The starting design was an 89-residue minibinder that laid its third and fourth helices against a helical face of a bacterial metal-sensitive transcriptional regulator.

Target sequence: MHTHTDDTLNRLNEIEQRVSVIRKMVEEDVYCVDILRQAYEIRKAIEDLEDNILQGHLKGCVPEGIKEGKLEAVQQELLQLYSMVGNR

Starting binder: ERSTDEELREEIRRAIEDIVRNGDDGDDDEDTEEEVEKLLAALEKSGSLSEEDLLDIIEEIIDLLGPTMSPRLVIYVILIALYVFFNPQ

Predicted structure:
């Protein structure tokens, strides 16, 4: 887990740094379009984080559930994930 | 001589690849819907897959997550594959 956890934390650190940049830009009355560009980059970084986490989870959860005969549990979790990722 | 299961597995793999290729081009819902319908037809026709084949297909689908295939579509295709595998007819 260290490698996956470290990668996720690195992605989070980048996002936190970008949020701090936006805070300073707002405090300094920076041109709003530049702030919007930073907000867009944060959204992209969050989407990349979500994809990375989801991929890792699916690679563990789905094969393990199938091998253990827990089909309904896997299907329920996938339905919950489907609702979550597709709406937002 | 190849078994019927092997032929069906290849058909399902091709359908998944077609879905990925059309989605990667950034095409609208019409092309994606058509490729999903092809996959559904192939899966319903297969009737059965070995557990090993199912796991191989699912891993290939998960690896396409991101720029190639949206999270929603990946989960949807996995749900279809599971349904077909556990409800062969």
């Amino acid at each position: 887990m260290h490698t996956h956890t470290d990668d996720t934390l690195n992605r989070l650190n980048e996002i936190e740094q970008r949020v701090s940049v936006i805070r300073k830009m707002v405090e300094e009355d920076v041109y709003c379009v530049d702030i919007l560009r930073q907000a867009y980059e944060i959204r992209k970084a969050i989407e990349d984080l979500e994809d990375n986490i989801l991929q890792g989870h699916l690679k563990g959860c789905v094969p393990e559930g199938i091998k253990e005969g827990k089909l309904e549990a896997v299907q329920q979790e996938l339905l919950q994930l489907y609702s979550m990722v597709g709406n937002r | 001589e190849r078994s019927t299961d092997e032929e069906l597995r290849e058909e399902i793999r091709r359908a998944i690849e077609d879905i990925v290729r059309n989605g990667d081009d950034g095409d609208d819902d019409e092309d994606t819907e058509e490729e999903v319908e092809k996959l559904l037809a192939a899966l319903e026709k297969s009737g059965s897959l070995s557990e090993e084949d199912l796991l191989d297909i699912i891993e290939e689908i998960i690896d396409l997550l991101g720029p190639t295939m949206s999270p929603r579509l990946v989960i949807y295709v996995i749900l279809i594959a599971l349904y077909v595998f556990f409800n062969p007819q």

The binder's third helix ran along the target from Gln55 to Lys67, with a salt bridge to Lys59. Its fourth covered a largely hydrophobic stretch including target Leu71, Leu78, Tyr82 and Val85. Every structure and every effect on binding here was computed, not measured. Each candidate added mutations to the baseline, the best binder so far.

The first candidate carried L54I, L55Y and I62M. In the third helix, Leu54 had grazed target Ile66, Leu55 had rested on target Pro63, Ile66 and Lys67, and Ile62 on target Gln55, Leu58 and Lys59. The predicted interaction was far weaker than the baseline's. No reliable pose emerged; tyrosine may have been too bulky for the leucine's place.

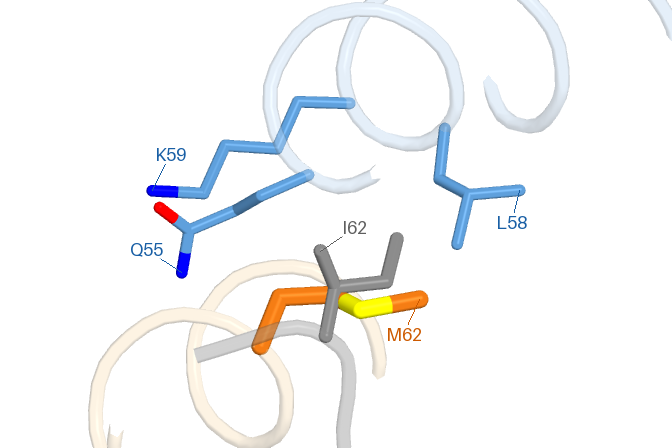
I62M overlaid on the earlier pose near target Gln55, Leu58 and Lys59, with the old side chain gray, the new one orange and the target blue. In every panel, a dashed line is a polar contact in that particular model; the discussion ignores those that don't recur across predictions.

Next came L54Q, R72V and L82A. Leu54 had brushed target Ile66, while in the fourth helix Arg72 had lain against target Tyr82, Val85 and Gly86, and Leu82 against target Ile66 and Leu71. The modelled complex formed less readily. Its pose was uncertain, but shortening two packing side chains plausibly left gaps.

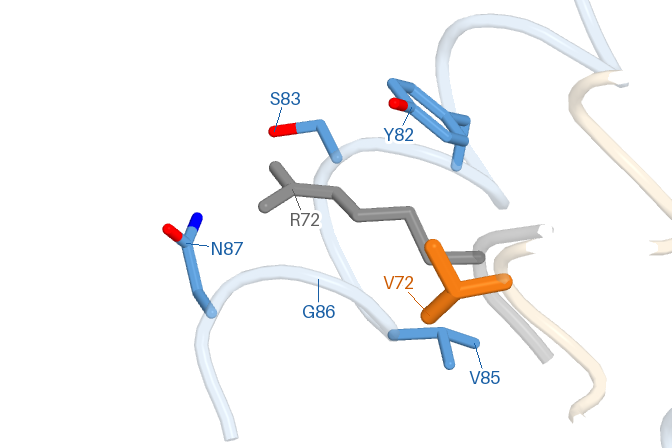
R72V beside target Tyr82, Val85 and Gly86.

E51K, I58Y and I62E changed third-helix residues that had touched target Ile66, Val62 and the Gln55 patch, respectively. The model indicated impaired binding and settled on no clear arrangement. Burying a glutamate against target Leu58 could have been costly.

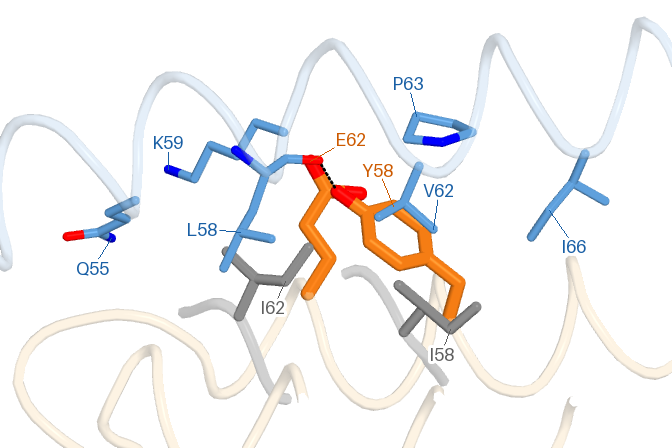
I58Y and I62E near target Gln55, Leu58, Lys59 and Val62.

Another candidate combined V20A, I62A and P71Q. Val20, in the first helix, had no lasting target contact. Ile62 had paired its packing with a backbone hydrogen bond to target Gln55, and Pro71, early in the fourth helix, had sat on target Leu54 and Val85. Predicted affinity was higher, making this the baseline.

Gln71 kept the proline's contacts and added hydrogen bonds to target Glu50 and Asp51, natural partners for an amide. Ala62 kept the backbone bond and still touched target Leu58 and Lys59. Binder Leu54, Ile75 and Ile78 gained packing on target Ile66, Leu54 and Leu58, respectively, while binder Leu82 lost target Leu71. The new bonds and closer seating may both have helped, though no mutation was tested alone.

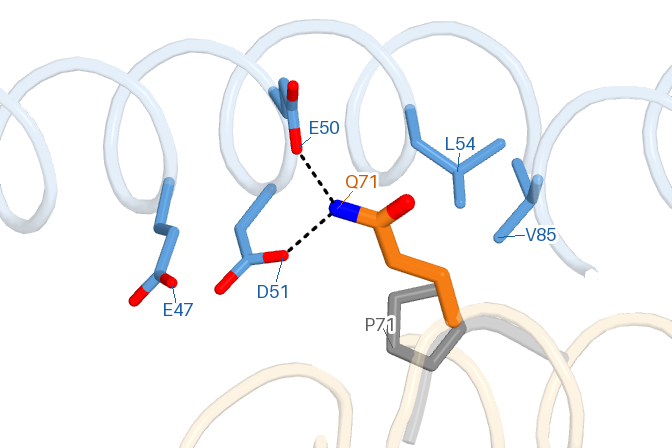
P71Q among target Glu50, Asp51, Leu54 and Val85.

E51R, L55Q and I75V followed. Glu51 and Leu55 had shared target Ile66, and Ile75 had nestled among target Leu54, Leu78, Leu81 and Tyr82. The computed interaction lost much of its strength. The binder could not be placed reliably, perhaps because a polar residue and a shorter one thinned two hydrophobic patches.

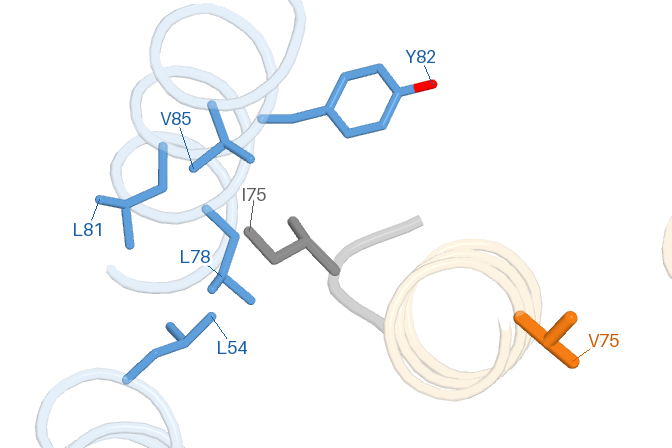
I75V overlaid on the earlier pose near target Leu54, Leu78, Leu81 and Tyr82.

T4E and I61V, at positions without steady target contact, came with I75L in that same hydrophobic pocket. The complex was predicted to form about as readily, and the baseline stayed. Leu75 touched target Leu54, Leu81 and Tyr82 but not Leu78, suggesting that the pocket tolerated a different shape of equal size.

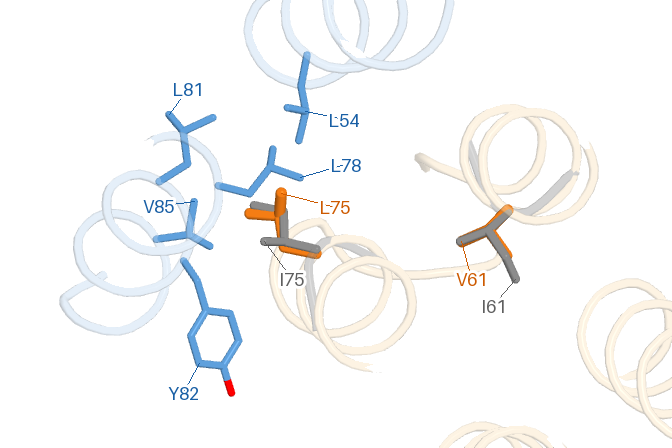
I75L and I61V, with target Leu54, Leu78, Leu81 and Tyr82.

Q71E, L79R and L82M replaced the glutamine bonded to target Glu50 and Asp51, a leucine on target Leu78, Leu79 and Tyr82, and another on target Ile66. Modelling pointed to severely impaired binding, with no trustworthy pose. Glutamate would probably repel the two acids, and arginine would bring charge into an oily patch.

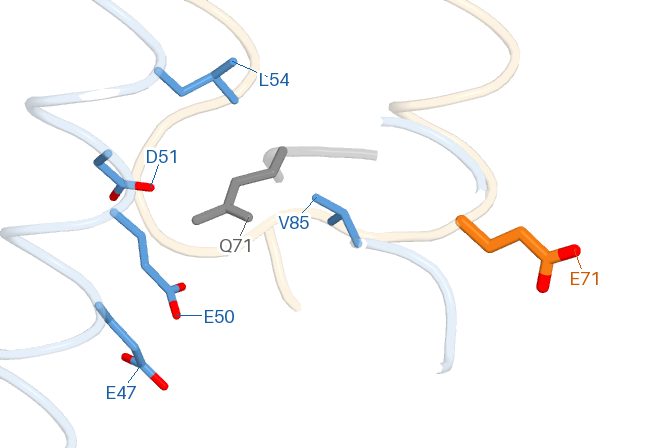
Q71E overlaid on the earlier pose near target Glu50 and Asp51.

In E51W, I75A and L82N, the outgoing Glu51 and Leu82 had both met target Ile66, and Ile75 had filled the pocket by target Leu81. Expected affinity was much lower. The docking was unresolved, but alanine likely left that pocket underfilled.

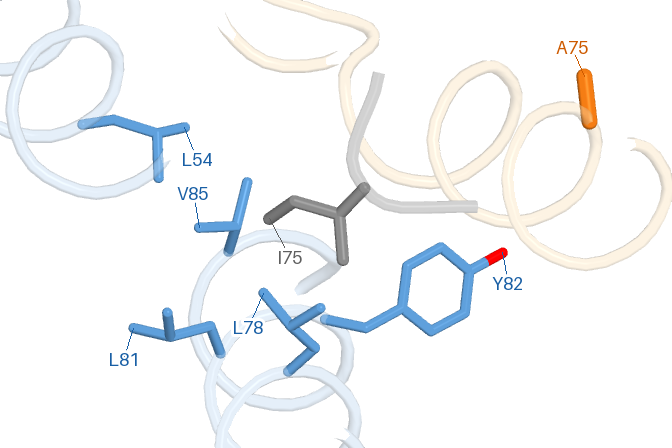
I75A overlaid on the earlier pose near target Leu54, Leu78, Leu81 and Tyr82.

S48R, D63N and I75L altered a loop serine with no steady target contact, the aspartate paired with target Lys59, and the pocket isoleucine. The predicted interaction weakened sharply. The binder adopted a different pose, with Asn63 hydrogen-bonded to target Lys59 and Leu75 out of steady contact. Since I75L had been tolerated earlier, the lost salt bridge or the added arginine seemed likelier causes.

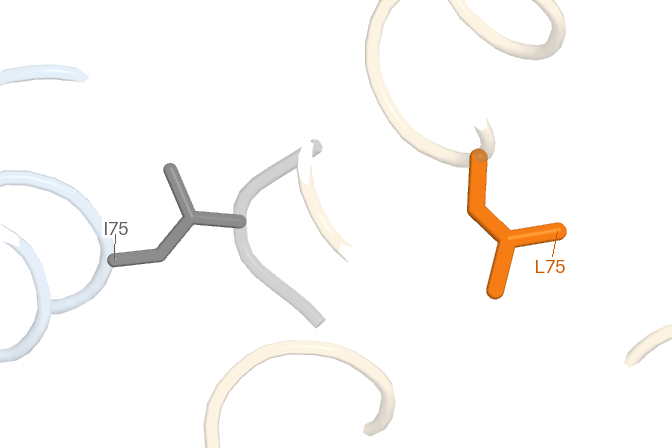
I75L with the old binder overlaid on the new pose and no target residue near enough to draw.

Then came L54K, I58M and R72Y. Leu54 had touched target Ile66, Ile58 had skimmed target Leu58, Val62 and Ile66, and Arg72 had packed on and hydrogen-bonded to target Tyr82. The modelled complex formed far less readily and lacked a dependable pose. A rigid ring may have been unable to reproduce the arginine's reach.

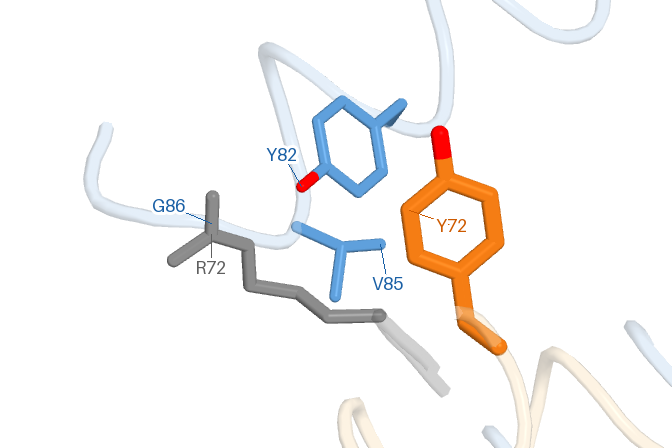
R72Y overlaid on the earlier pose near target Tyr82, Val85 and Gly86.

L55I, A62I and L82V acted at the leucine on target Pro63, Ile66 and Lys67, the alanine on target Leu58 and Lys59, and the leucine on target Ile66. The model predicted greatly impaired binding. With no settled pose, the cause was unclear. All three newcomers branch near the backbone, so shape may have mattered even with hydrophobicity preserved.

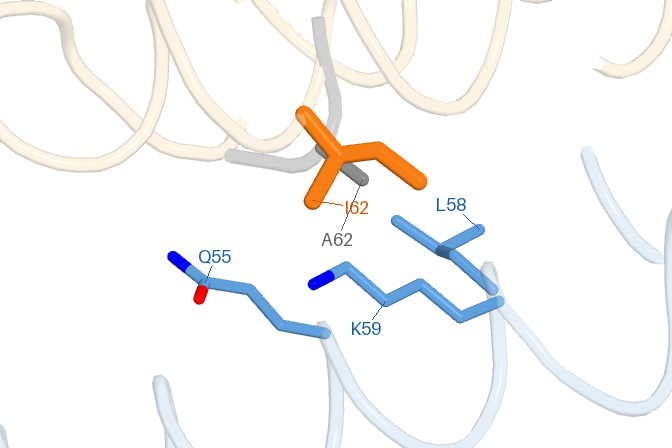
A62I beside target Gln55, Leu58 and Lys59.

I58L, Q71K and I75Y swapped a light contact around target Val62, the amide bonded to target Glu50 and Asp51, and the pocket isoleucine. Computed affinity was much lower, and placement was unreliable. Lysine might have suited the acids, but tyrosine probably crowded the pocket.

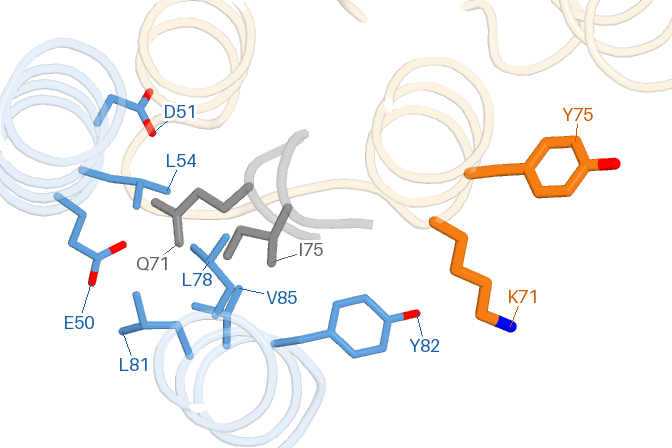
I75Y and Q71K overlaid on the earlier pose near target Glu50, Asp51, Leu54 and Tyr82.

The next candidate held E59N, I75L and F86M. Glu59, in the third helix, had leaned on target Lys59, Ile75 had occupied its pocket, and Phe86, late in the fourth helix, had covered target Leu71 and Glu72. The predicted interaction gained strength, and this became the baseline.

Met86 kept both contacts and also reached target Gln75. Asn59 only grazed target Lys59, Leu75 sat on target Leu54, Leu81 and Tyr82, and binder Leu82 traded target Ile66 for Val74. Methionine's flexibility may have improved the fit, as I75L had brought no gain before, but its share could not be separated out.

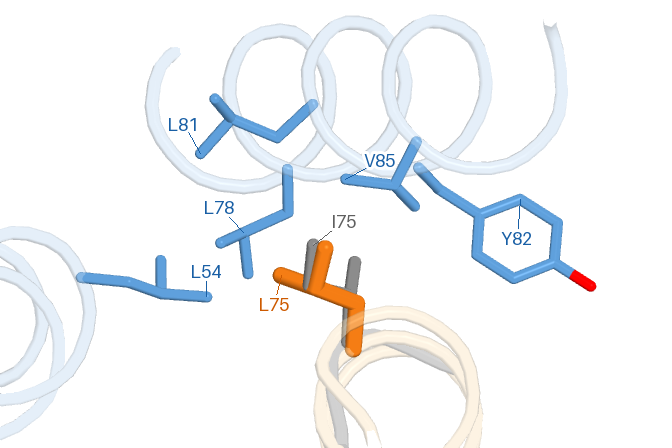
I75L among target Leu54, Leu78, Leu81 and Tyr82.

E51Q, R72E and F85K replaced a glutamate skirting target Ile66 and Lys67, the arginine bonded to target Tyr82, and a fourth-helix phenylalanine on target Leu71. The complex was expected to form far less readily. No pose was convincing; lysine would be poor cover for a leucine, and reversing the arginine's charge may have added to the cost.

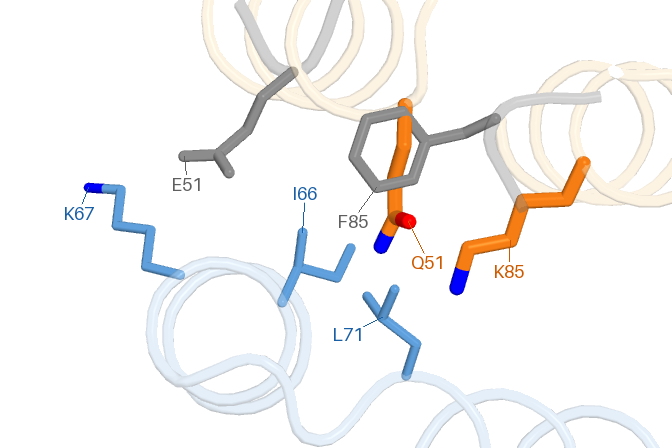
F85K and E51Q overlaid on the earlier pose near target Ile66, Lys67 and Leu71.

I78Q, L79G and L82N changed the middle of the fourth helix, where the old residues had met target Leu58, the Leu78 patch, and Val74 and Gln75, respectively. Modelled binding was badly impaired, without a clear pose. The mutations stripped away hydrophobic surface, and glycine may also have loosened the helix.

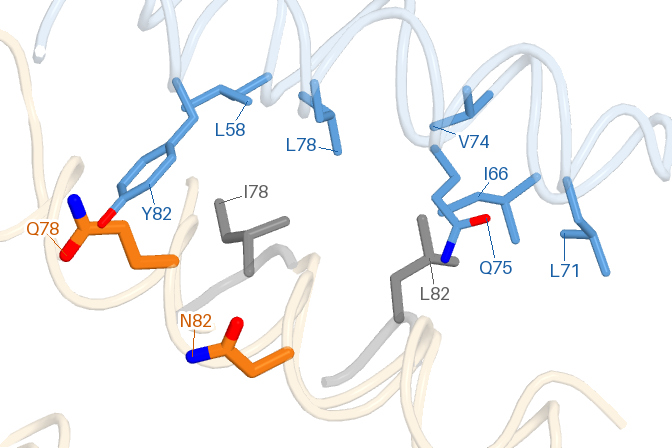
I78Q and L82N overlaid on the earlier pose near target Leu58, Val74 and Gln75.

L65A, R72M and L75T came next. Leu65, in the loop between the binding helices, had rested on target Asp51, Leu54 and Gln55, while Arg72 and Leu75 had flanked target Tyr82. Predicted affinity fell steeply, and the orientation was uncertain. Two smaller side chains likely uncovered target Leu54, and methionine could not donate arginine's hydrogen bond.

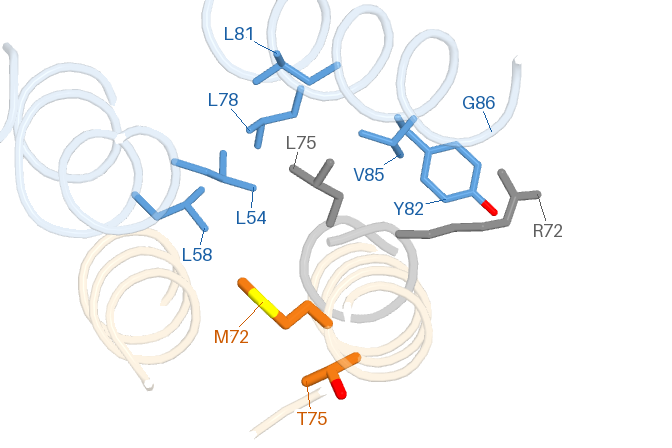
L75T and R72M overlaid on the earlier pose near target Leu54, Leu81 and Tyr82.

L65Y, L75M and F85L replaced the two leucines on target Leu54 and the phenylalanine on target Leu71. The computed interaction lost considerable strength. No firm pose was available to explain why these fairly hydrophobic replacements fared so poorly.

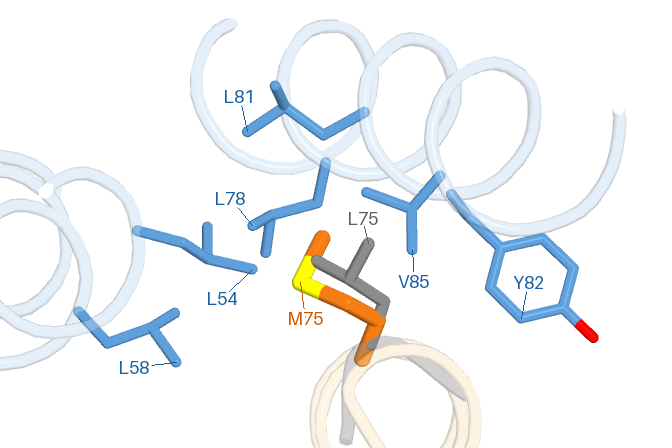
L75M among target Leu54, Leu78, Leu81 and Tyr82.

I58L, R72Y and L75P changed the light contact near target Val62 and two residues on target Tyr82. The predicted complex formed much less readily, with its geometry in doubt. Proline lacks a backbone amide hydrogen and probably disturbed the fourth helix.

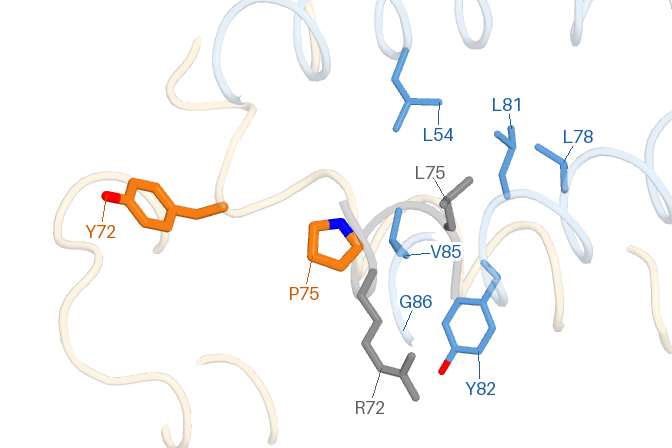
L75P and R72Y overlaid on the earlier pose near target Leu81, Tyr82 and Val85.

A62K, L65I and L75W replaced the alanine against target Leu58 and Lys59 and both leucines on target Leu54. The model reported heavily impaired binding and offered no secure placement. Lysine would face a like charge, and tryptophan was probably too large for the pocket.

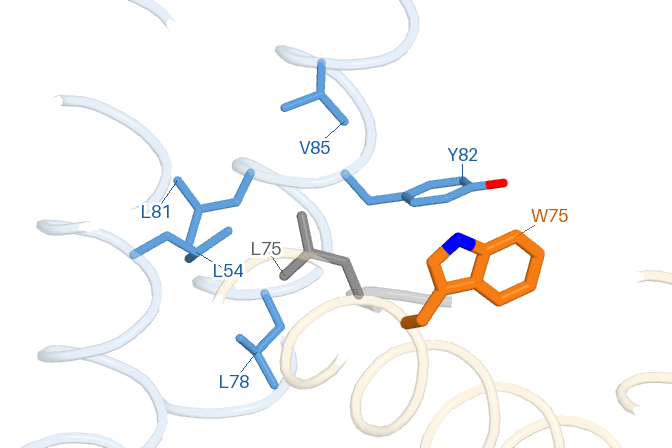
L75W overlaid on the earlier pose near target Leu54, Leu78, Leu81 and Tyr82.

The best design overall carried V20A, I62A and P71Q together with E59N, I75L and F86M. It was predicted to bind far better than the start, through a confidently modelled interface.

Final binder: ERSTDEELREEIRRAIEDIARNGDDGDDDEDTEEEVEKLLAALEKSGSLSEEDLLDIINEIADLLGPTMSQRLVLYVILIALYVFMNPQ

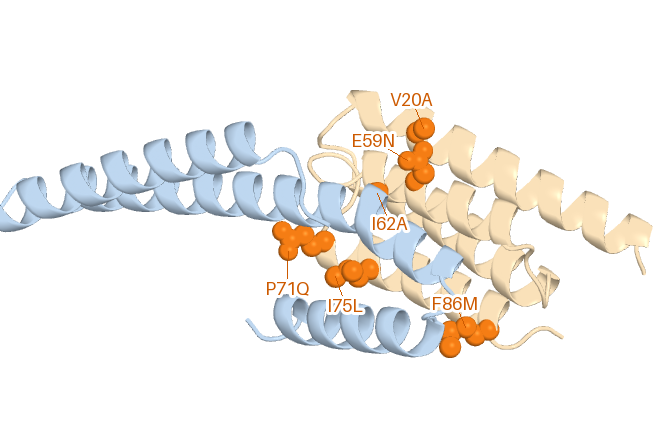
The final complex, with the target pale blue, the binder pale orange and side chains differing from the start as orange spheres.

Because mutations came in groups, the preferences at single positions remain inferences. The predictions favor a hydrophobic core on the binder's fourth helix: leucine or isoleucine at 75 against target Leu54, Leu81 and Tyr82, backed by Ile78, Leu79 and Leu82, with Phe85 and a flexible Met86 over target Leu71. Binder Leu54 and Leu55 cover target Ile66, binder Leu65 covers target Leu54, and a small alanine suits binder position 62.

Around that core, they favor binder Gln71 facing target Glu50 and Asp51, binder Asp63 paired with target Lys59, and binder Arg72 on target Tyr82. They argue against aromatic, undersized or helix-breaking residues at binder position 75, polar or charged replacements in the hydrophobic patches, and like charges facing each other across the interface.